# Nanobody design against a peptidase inhibitor of family I36

The target was a family I36 peptidase inhibitor from Micromonospora endophytica, possibly a single domain of it.

Target sequence: MTAAAGVQAAPASDFAAQAKAAGLSTTDAKALQKRVDKALAETGGTQIAANKIDLKGATLTLVVPGEKHVRNLSRSGTAQLPLYYCNLYYFCAYTNPGQTGDMLALYFCNRIYNLPSYFSTGGSWVNNQTKGTQARLYYVAGGSVLTRPALSSEGNWNWVPYSSIRACT

Starting nanobody, numbered sequentially along the chain: QVQLQESGGGLVQAGGSLRLSCAASGSSLTIARGGWYRQAPGKQREFVAISYRDIGYYAGSVKGRFTISRDNAKNTVYLQMNSLEPEDTAVYYCNVRFGPRYYWGQGTQVTVSA

Structure prediction before any mutation:
């Protein structure tokens, strides 16, 4: 009996075709899928695009190889760059400075989401929630701290001490 | 179930060295993140060192003196502690992540005498 049955990824050919339509080479699409598979093992959830995981009230979007910012990989083929800015009412955590790299976007209130283990010293975040709302960051060692209230951001953030985030209560 | 076995603690004079080990068993997964934390009497548990993909990150108070490493084949995390100071006296806890969960060791005492 494996836990893999609880993670229902779409067929790999569907996401590979999506990646190809978005301009990725076969090599880059395979590299991206390996990153997604590792992230799924750490976060759970369901893959919903070649570069996106649904976490039920949050999404994790992975940057395409060679790019700084996340974008949507739409099967419609539209050449829109995805908006890497944090959506209104969300709290967004990024792996790299200045809202670059992979993005964990939280939109359910009062739910705790684990940070992937690769969120490290050069991250960033945006608190674009309702004005005055504070996200709570939980330490791996126990305890927590509140962010500055929305609307706020940190362009260079050390994620290493933290295990998880609650966007609001 | 995941179990962590810590070893290597003890009593040492200031300036001395110790090497802590933390062997993890009970998981088929590779360690996603390994680390060491410590707690001195009357204080909260504090970060010491974390290993990511063979890159170490350290608390400012131990940088340059401590080195974290790991052996993924043995699911074991190490902390080499050099130039020990009395302020390093604490219970040291191993912390590892497998998949979505963090696990803690029982702690090993390190005592550094003046």
């Amino acid at each position: 009996m494996t836990a893999a049955a609880g993670v229902q990824a779409a067929p790999a050919s569907d996401f590979a075709a999506q990646a190809k339509a978005a301009g990725l080479s076969t090599t880059d699409a395979k590299a991206l899928q390996k990153r997604v598979d590792k992230a799924l093992a750490e976060t759970g959830g369901t893959q919903i695009a070649a570069n996106k995981i649904d976490l039920k009230g949050a999404t994790l979007t992975l940057v395409v190889p060679g790019e700084k910012h996340v974008r949507n990989l739409s099967r419609s083929g539209t050449a829109q760059l995805p908006l890497y800015y944090c959506n209104l009412y969300y709290f967004c955590a990024y792996t790299n400075p200045g809202q670059t790299g992979d993005m964990l976007a939280l939109y359910f209130c009062n739910r705790i989401y684990n940070l992937p283990s690769y969120f490290s010293t050069g991250g960033s975040w945006v608190n674009n929630q309702t004005k005055g709302t504070q996200a709570r960051l939980y330490y791996v060692a126990g305890g927590s701290v509140l962010t500055r209230p929305a609307l706020s951001s940190e362009g260079n953030w050390n994620w290493v001490p933290y295990s998880s985030i609650r966007a609001c209560t | 179930q995941v179990q962590l076995q810590e070893s290597g603690g003890g009593l040492v004079q200031a300036g001395g060295s110790l090497r802590l080990s933390c062997a993890a068993s009970g998981s088929s997964l590779t360690i996603a993140r390994g680390g060491w934390y410590r707690q001195a009497p009357g204080k909260q548990r504090e970060f010491v060192a974390i290993s990511y993909r063979d890159i170490g990150y350290y608390a400012g108070s131990v940088k340059g003196r401590f080195t974290i490493s790991r052996d993924n084949a043995k699911n074991t995390v190490y902390l080499q502690m050099n130039s020990l100071e009395p302020e390093d006296t604490a219970v040291y806890y191993c912390n590892v992540r497998f998949g979505p969960r963090y696990y803690w060791g029982q702690g090993t005492q390190v005592t550094v005498s003046a």

All structures and binding outcomes here came from prediction, and none was measured.

## Contacts across the three CDRs

The first variant changed the nanobody's arginine 33 to tryptophan and asparagine 95 to tyrosine. Arg33, in CDR1, had rested on the target's Ser117 and hydrogen-bonded to the backbone of Val160, while Asn95, in CDR3, only grazed Val140. The pair was predicted to diminish binding greatly, and no reliable complex emerged. A lost hydrogen bond or crowding by either ring could have been responsible.

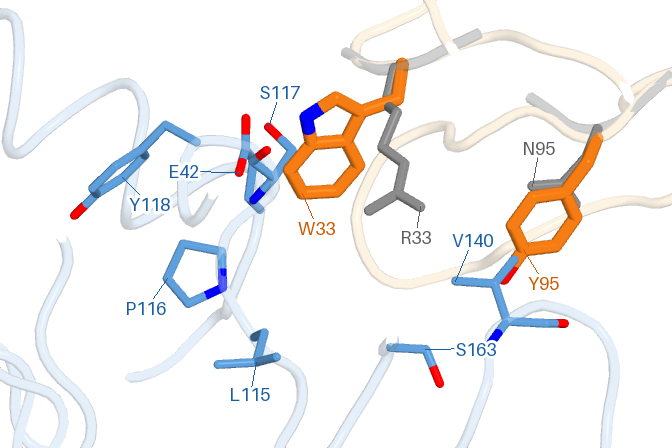
Arginine 33 to tryptophan and asparagine 95 to tyrosine, overlaid on the earlier pose near target Ser117 and Val140, with old side chains gray, new ones orange and target residues blue. Dashes in these pictures mark polar contacts in a single prediction; the text follows the consensus of the predictions, so the two can differ.

Next came tyrosine 52 to tryptophan in CDR2 and proline 100 to glutamate in CDR3. Tyr52 had lain against the target's Ser117, Tyr118 and Ser120, and the backbone of Pro100 had hydrogen-bonded to Asn114. This variant was expected to be a weaker binder. Its placement was uncertain, and the larger ring and new charge could not be judged separately.

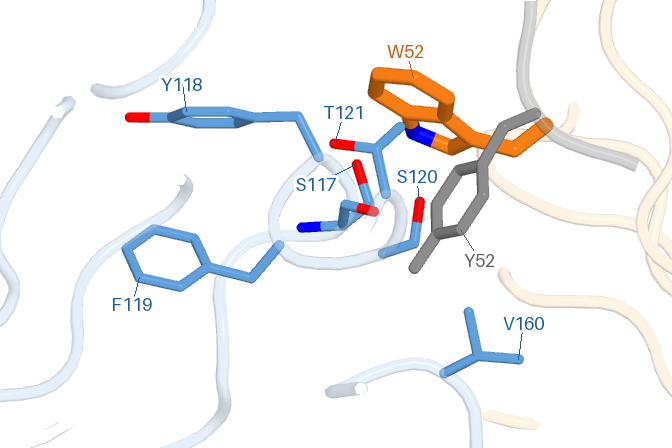
Tyrosine 52 to tryptophan beside target Ser117, Tyr118 and Ser120.

Isoleucine 50 to tyrosine was paired with asparagine 95 to aspartate. Ile50, in CDR2, had packed against the target's Val160, and Asn95 had brushed Val140. Together the edits were predicted to diminish binding sharply, leaving no dependable pose. Both put more polar groups near valines, a plausible mismatch.

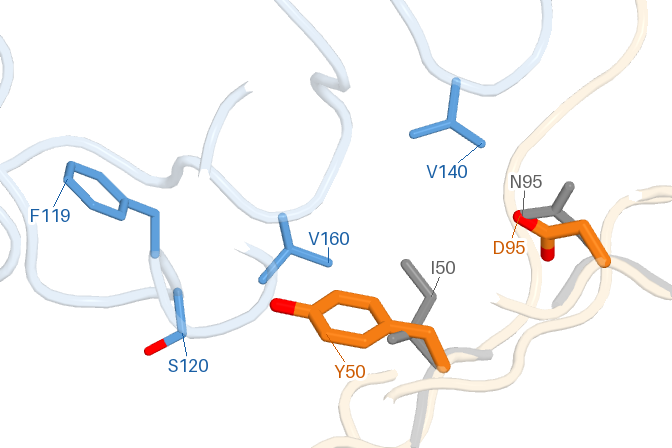
Isoleucine 50 to tyrosine and asparagine 95 to aspartate, overlaid on the earlier pose near target Val140 and Val160.

Proline 100 to leucine was tried alone, at the residue whose backbone bonded to the target's Asn114. It was predicted to boost binding and became the working design. Leu100 packed against Glu42 and Thr43 at the end of a target helix. Even polar residues offer carbon surfaces, and leucine probably covered some that proline could not reach.

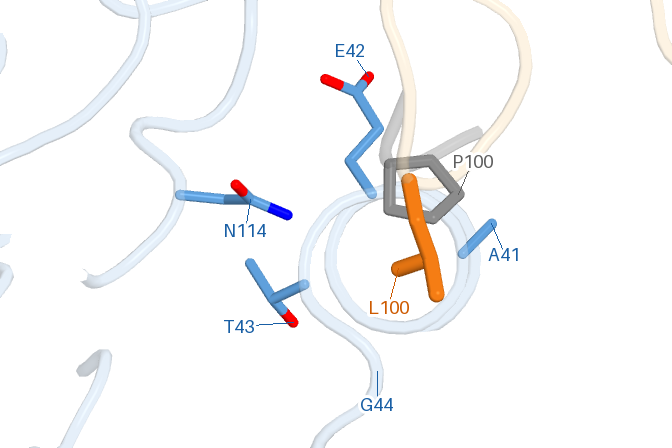
Proline 100 to leucine beside target Glu42, Thr43 and Asn114.

The following variant combined arginine 33 to isoleucine with tyrosine 57 to glutamine. Arg33 had engaged the target's Ser117 and Val160, and Tyr57, in CDR2, had covered Thr121 and Val160. A far weaker binder was expected, with no trustworthy pose. Isoleucine cannot donate a side-chain hydrogen bond as arginine does, though the second edit may also have mattered.

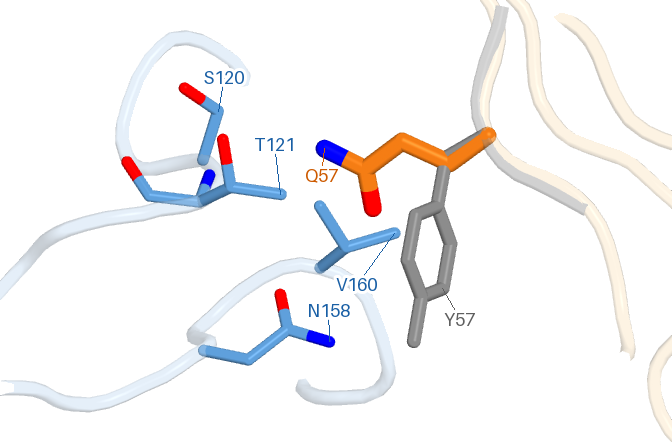
Tyrosine 57 to glutamine, overlaid on the earlier pose near target Thr121 and Val160.

Within CDR3, arginine 97 to asparagine accompanied tyrosine 102 to isoleucine. Arg97 had packed on and formed a salt bridge with the target's Glu42, and hydrogen-bonded to the backbones of Glu42 and Leu115. Tyr102 had leaned on Val140 and Ser163. The edits were predicted to diminish binding severely, and the complex was left uncertain. Short, neutral asparagine seemed a poor substitute for arginine, but its effect was not isolated.

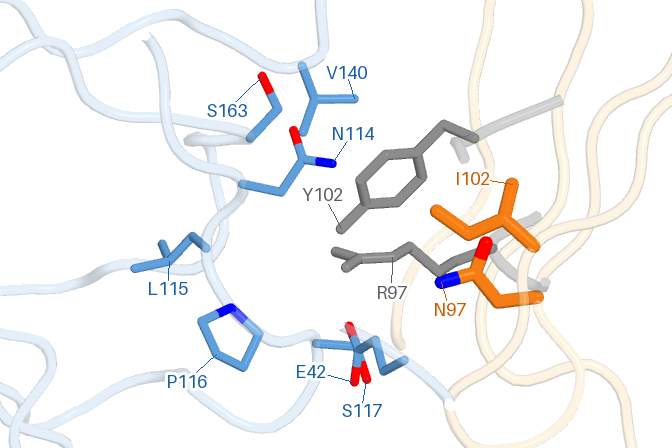
Arginine 97 to asparagine and tyrosine 102 to isoleucine near target Glu42, Leu115, Val140 and Ser163.

## Along the target helix and neighboring loops

Serine 28 to isoleucine came with arginine 53 to glutamate. Ser28, in CDR1, had made no lasting contact, while Arg53, in CDR2, had sat close to the target's similarly charged Lys38. The variant was expected to be a stronger binder, and both edits entered the working design. Glu53 formed a salt bridge with Lys38, and Ile28 made no steady contact. Exchanging repulsion for attraction was the likeliest explanation, although neither edit was tested alone.

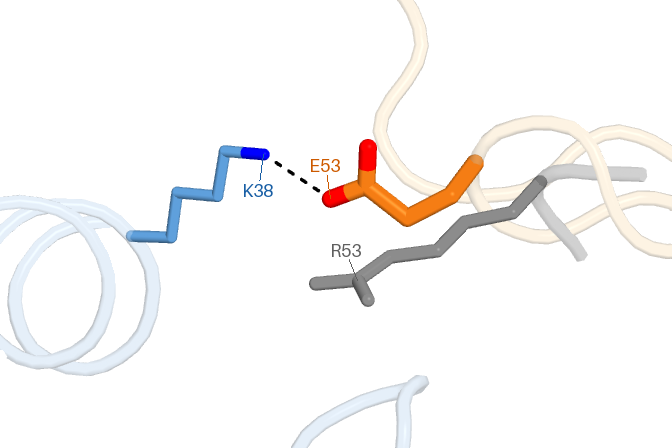
Arginine 53 to glutamate beside target Lys38.

Glycine 99 to isoleucine altered a CDR3 residue that had just skimmed the target's Ala41 and Glu42. This single edit was predicted to diminish binding greatly. No convincing pose remained, perhaps because a branched side chain lacked room beside the helix or because the loop needed glycine's backbone freedom.

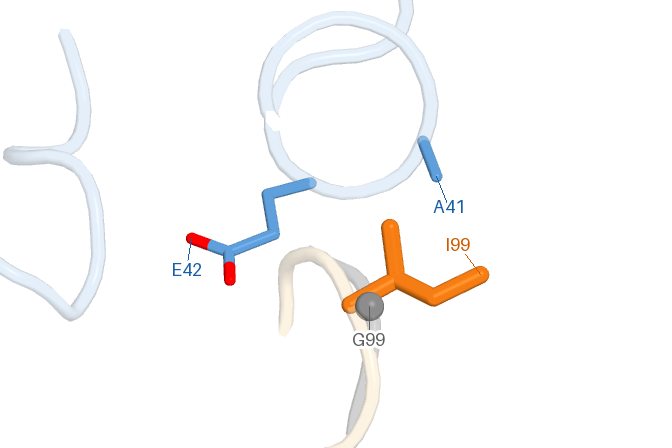
Glycine 99 to isoleucine beside target Ala41 and Glu42.

Three edits then came together: arginine 33 to alanine, tyrosine 52 to histidine and arginine 97 to glycine. The old residues had touched the target's Ser117 and Val160, Ser117 and Tyr118, and Glu42 and Leu115, respectively. The result was expected to be a much weaker binder and could not be placed reliably. Removing both arginines probably cost several hydrogen bonds at once.

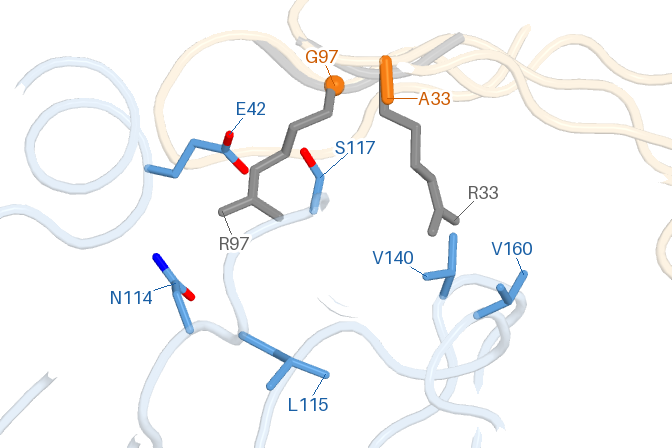
Arginine 97 to glycine and arginine 33 to alanine, overlaid on the earlier pose near target Glu42, Leu115, Ser117 and Val160.

Arginine 33 to histidine was combined with leucine 100 to arginine. Arg33 had reached the target's Ser117 and Val160, while Leu100 had covered Glu42 and Thr43 and bonded through its backbone to Asn114. These edits were predicted to diminish binding steeply, with no settled pose. Histidine may have been too short, or the new arginine may have packed poorly despite the nearby acid.

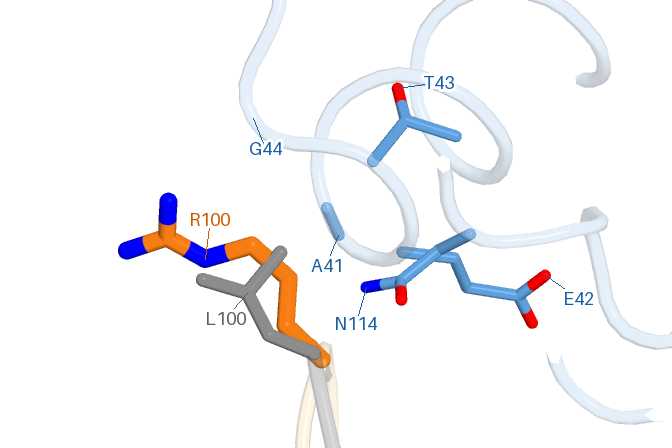
Leucine 100 to arginine near target Glu42, Thr43 and Asn114.

Another variant carried tyrosine 52 to alanine, leucine 100 to phenylalanine and tyrosine 102 to glutamine. Tyr52 had contacted the target's Ser117 and Tyr118, Leu100 the helix end and Asn114, and Tyr102 Val140 and Ser163. It was expected to be a far weaker binder. With three patches altered and no credible complex, the cause remained open.

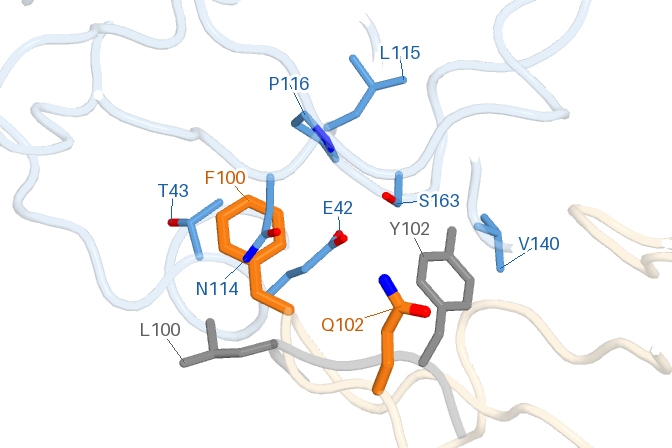
Leucine 100 to phenylalanine and tyrosine 102 to glutamine near target Glu42, Thr43, Val140 and Ser163.

## CDR3 and the surface around Glu42

Leucine 100 to asparagine put a polar side chain in place of the one lying on the target's Glu42 and Thr43. It was predicted to diminish binding. Asn100 kept the backbone bond to Asn114 and added packing and another hydrogen bond there, but left the helix. Arg97 gained contact with Ser117 while losing its bond to the Glu42 backbone. The new contacts apparently did not repay those lost at the helix.

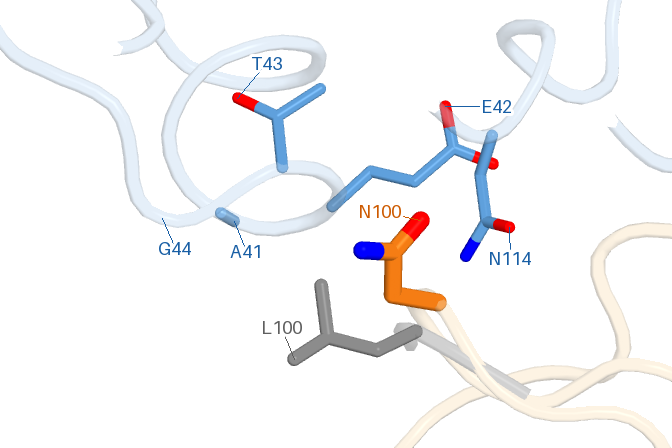
Leucine 100 to asparagine beside target Glu42, Thr43 and Asn114.

Arginine 33 to tyrosine was tested with leucine 100 to phenylalanine, placing rings where the nanobody had met the target's Ser117 and Val160 and its Glu42, Thr43 and Asn114. A much weaker binder was expected, and its position was unresolved. Either rigid ring might have fitted poorly where a flexible chain had been.

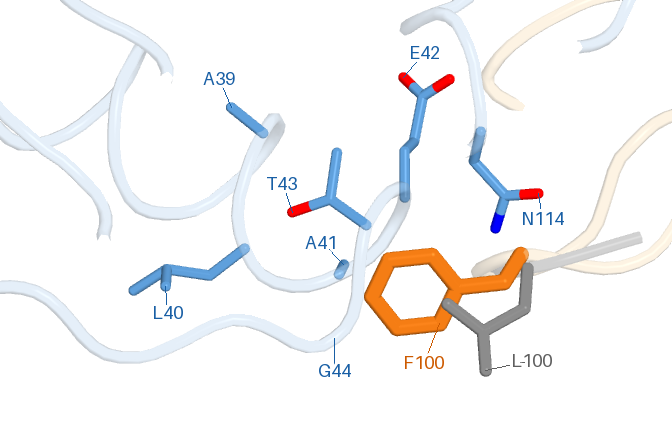
Leucine 100 to phenylalanine, overlaid on the earlier pose near target Glu42, Thr43 and Asn114.

Arginine 97 to histidine changed only the residue linking the target's Glu42 and Leu115. It was predicted to diminish binding drastically, and no reliable pose was found. Histidine is shorter and mostly uncharged at neutral pH, so it probably could not sustain the salt bridge and both backbone bonds.

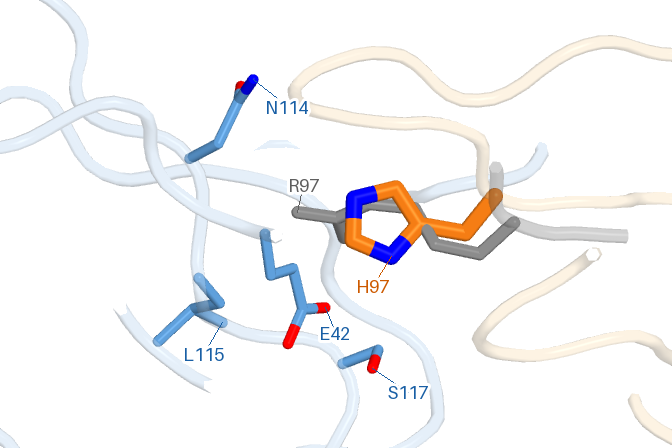
Arginine 97 to histidine near target Glu42 and Leu115.

## The Ser117 loop and the helix end

Alanine 32 to asparagine, tyrosine 57 to asparagine and arginine 101 to threonine were made together. Ala32, in CDR1, had grazed the target's Glu42 and Ser117, Tyr57 now rested on Ser120, and Arg101, in CDR3, had no steady partner. The combination was expected to be a far weaker binder. No dependable complex was available to show which edit mattered.

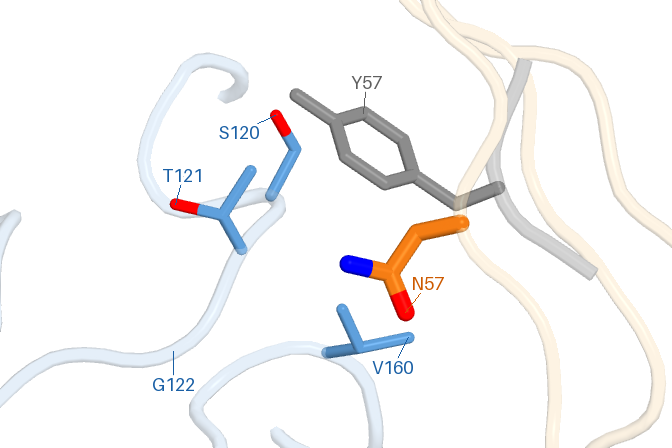
Tyrosine 57 to asparagine near target Ser120, Thr121 and Val160.

Tyrosine 57 to asparagine returned with leucine 29 to threonine and threonine 30 to serine, both in CDR1. Only Tyr57 had held steady contact, with the target's Ser120. This set was predicted to boost binding, and all three edits joined the working design. Asn57 lightly touched Ser120, Thr121 and Val160, while Thr29 and Ser30 had no lasting contacts. Ile50 gained packing on Ser120, and Arg97 on Ser117. Removing the ring may have let these neighbors settle closer, though the credit could not be divided. Asn57 was evidently tolerated here, which cast suspicion on the previous variant's edits at 32 and 101.

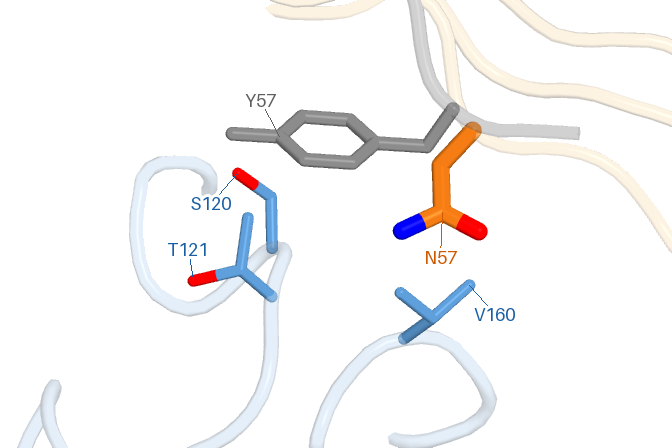
Tyrosine 57 to asparagine beside target Ser120, Thr121 and Val160.

Leucine 100 to tyrosine enlarged the residue touching the target's Glu42, Thr43 and Asn114. It was predicted to diminish binding greatly. Tyr100 packed on all three, but its backbone bond to Asn114 disappeared, and Arg97 lost both its packing on Glu42 and its bond to that backbone. The ring seemed to fit only at its neighbor's expense.

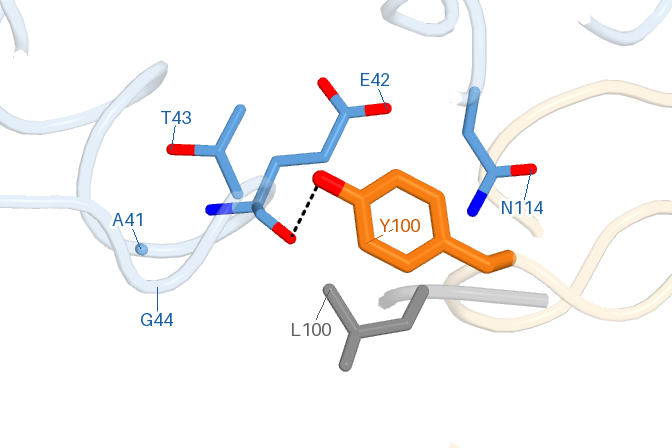
Leucine 100 to tyrosine beside target Glu42, Thr43 and Asn114.

Tyrosine 52 to serine removed a ring that had lain on the target's Ser117 and Tyr118. The variant was expected to be a stronger binder and became the working design. Ser52 hydrogen-bonded to the Ser117 backbone, Ala32 packed on Glu42, and Glu53 on Tyr118. In exchange, Ile50 left Ser120 and Glu53 lost its salt bridge to Lys38. A small hydroxyl-bearing side chain probably allowed a closer fit against the loop.

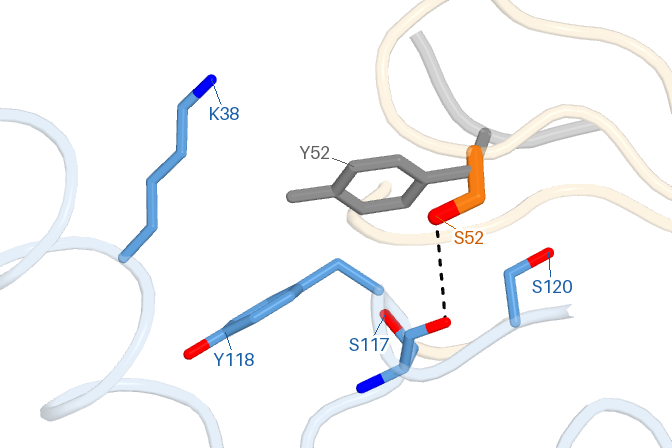
Tyrosine 52 to serine near target Lys38, Ser117, Tyr118 and Ser120.

## What the target wanted from a binder

That last variant was the best overall, with a confidently modelled interface, and was expected to be a far stronger binder than the start. It carried Ile28, Thr29, Ser30, Ser52, Glu53, Asn57 and Leu100.

Final nanobody: QVQLQESGGGLVQAGGSLRLSCAASGSITSIARGGWYRQAPGKQREFVAISSEDIGNYAGSVKGRFTISRDNAKNTVYLQMNSLEPEDTAVYYCNVRFGLRYYWGQGTQVTVSA

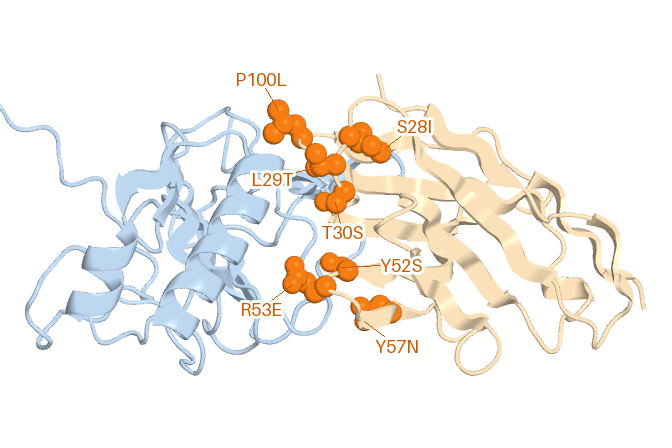
The final complex, with the target pale blue, the nanobody pale orange and side chains differing from the start as orange spheres.

The predictions favored a long, positive side chain at nanobody position 97, where arginine joined the target's Glu42, Leu115 and Ser117. Nearby they favored leucine at 100, covering Glu42 and Thr43, and glycine at 99. Arg33, bonded to the Val160 backbone, also looked worth keeping, although it was only ever replaced alongside other edits.

In CDR2, the predictions favored small polar residues: Ser52 bonded to the target's Ser117 backbone and, less certainly, Asn57, which ended up bonded to Ser120. Glutamate appeared preferable to arginine at 53, even though its salt bridge did not last. Hydrophobic packing completed the interface, with the nanobody's Phe47 and Ile50 on Val160, Tyr102 on Val140 and Ser163, and Trp104 on Val140 and Ala141.

The predictions argued against shortening Arg97, adding bulk at 99, placing tyrosine or asparagine at 100 and, more tentatively, bringing positive charge near the target's Lys38.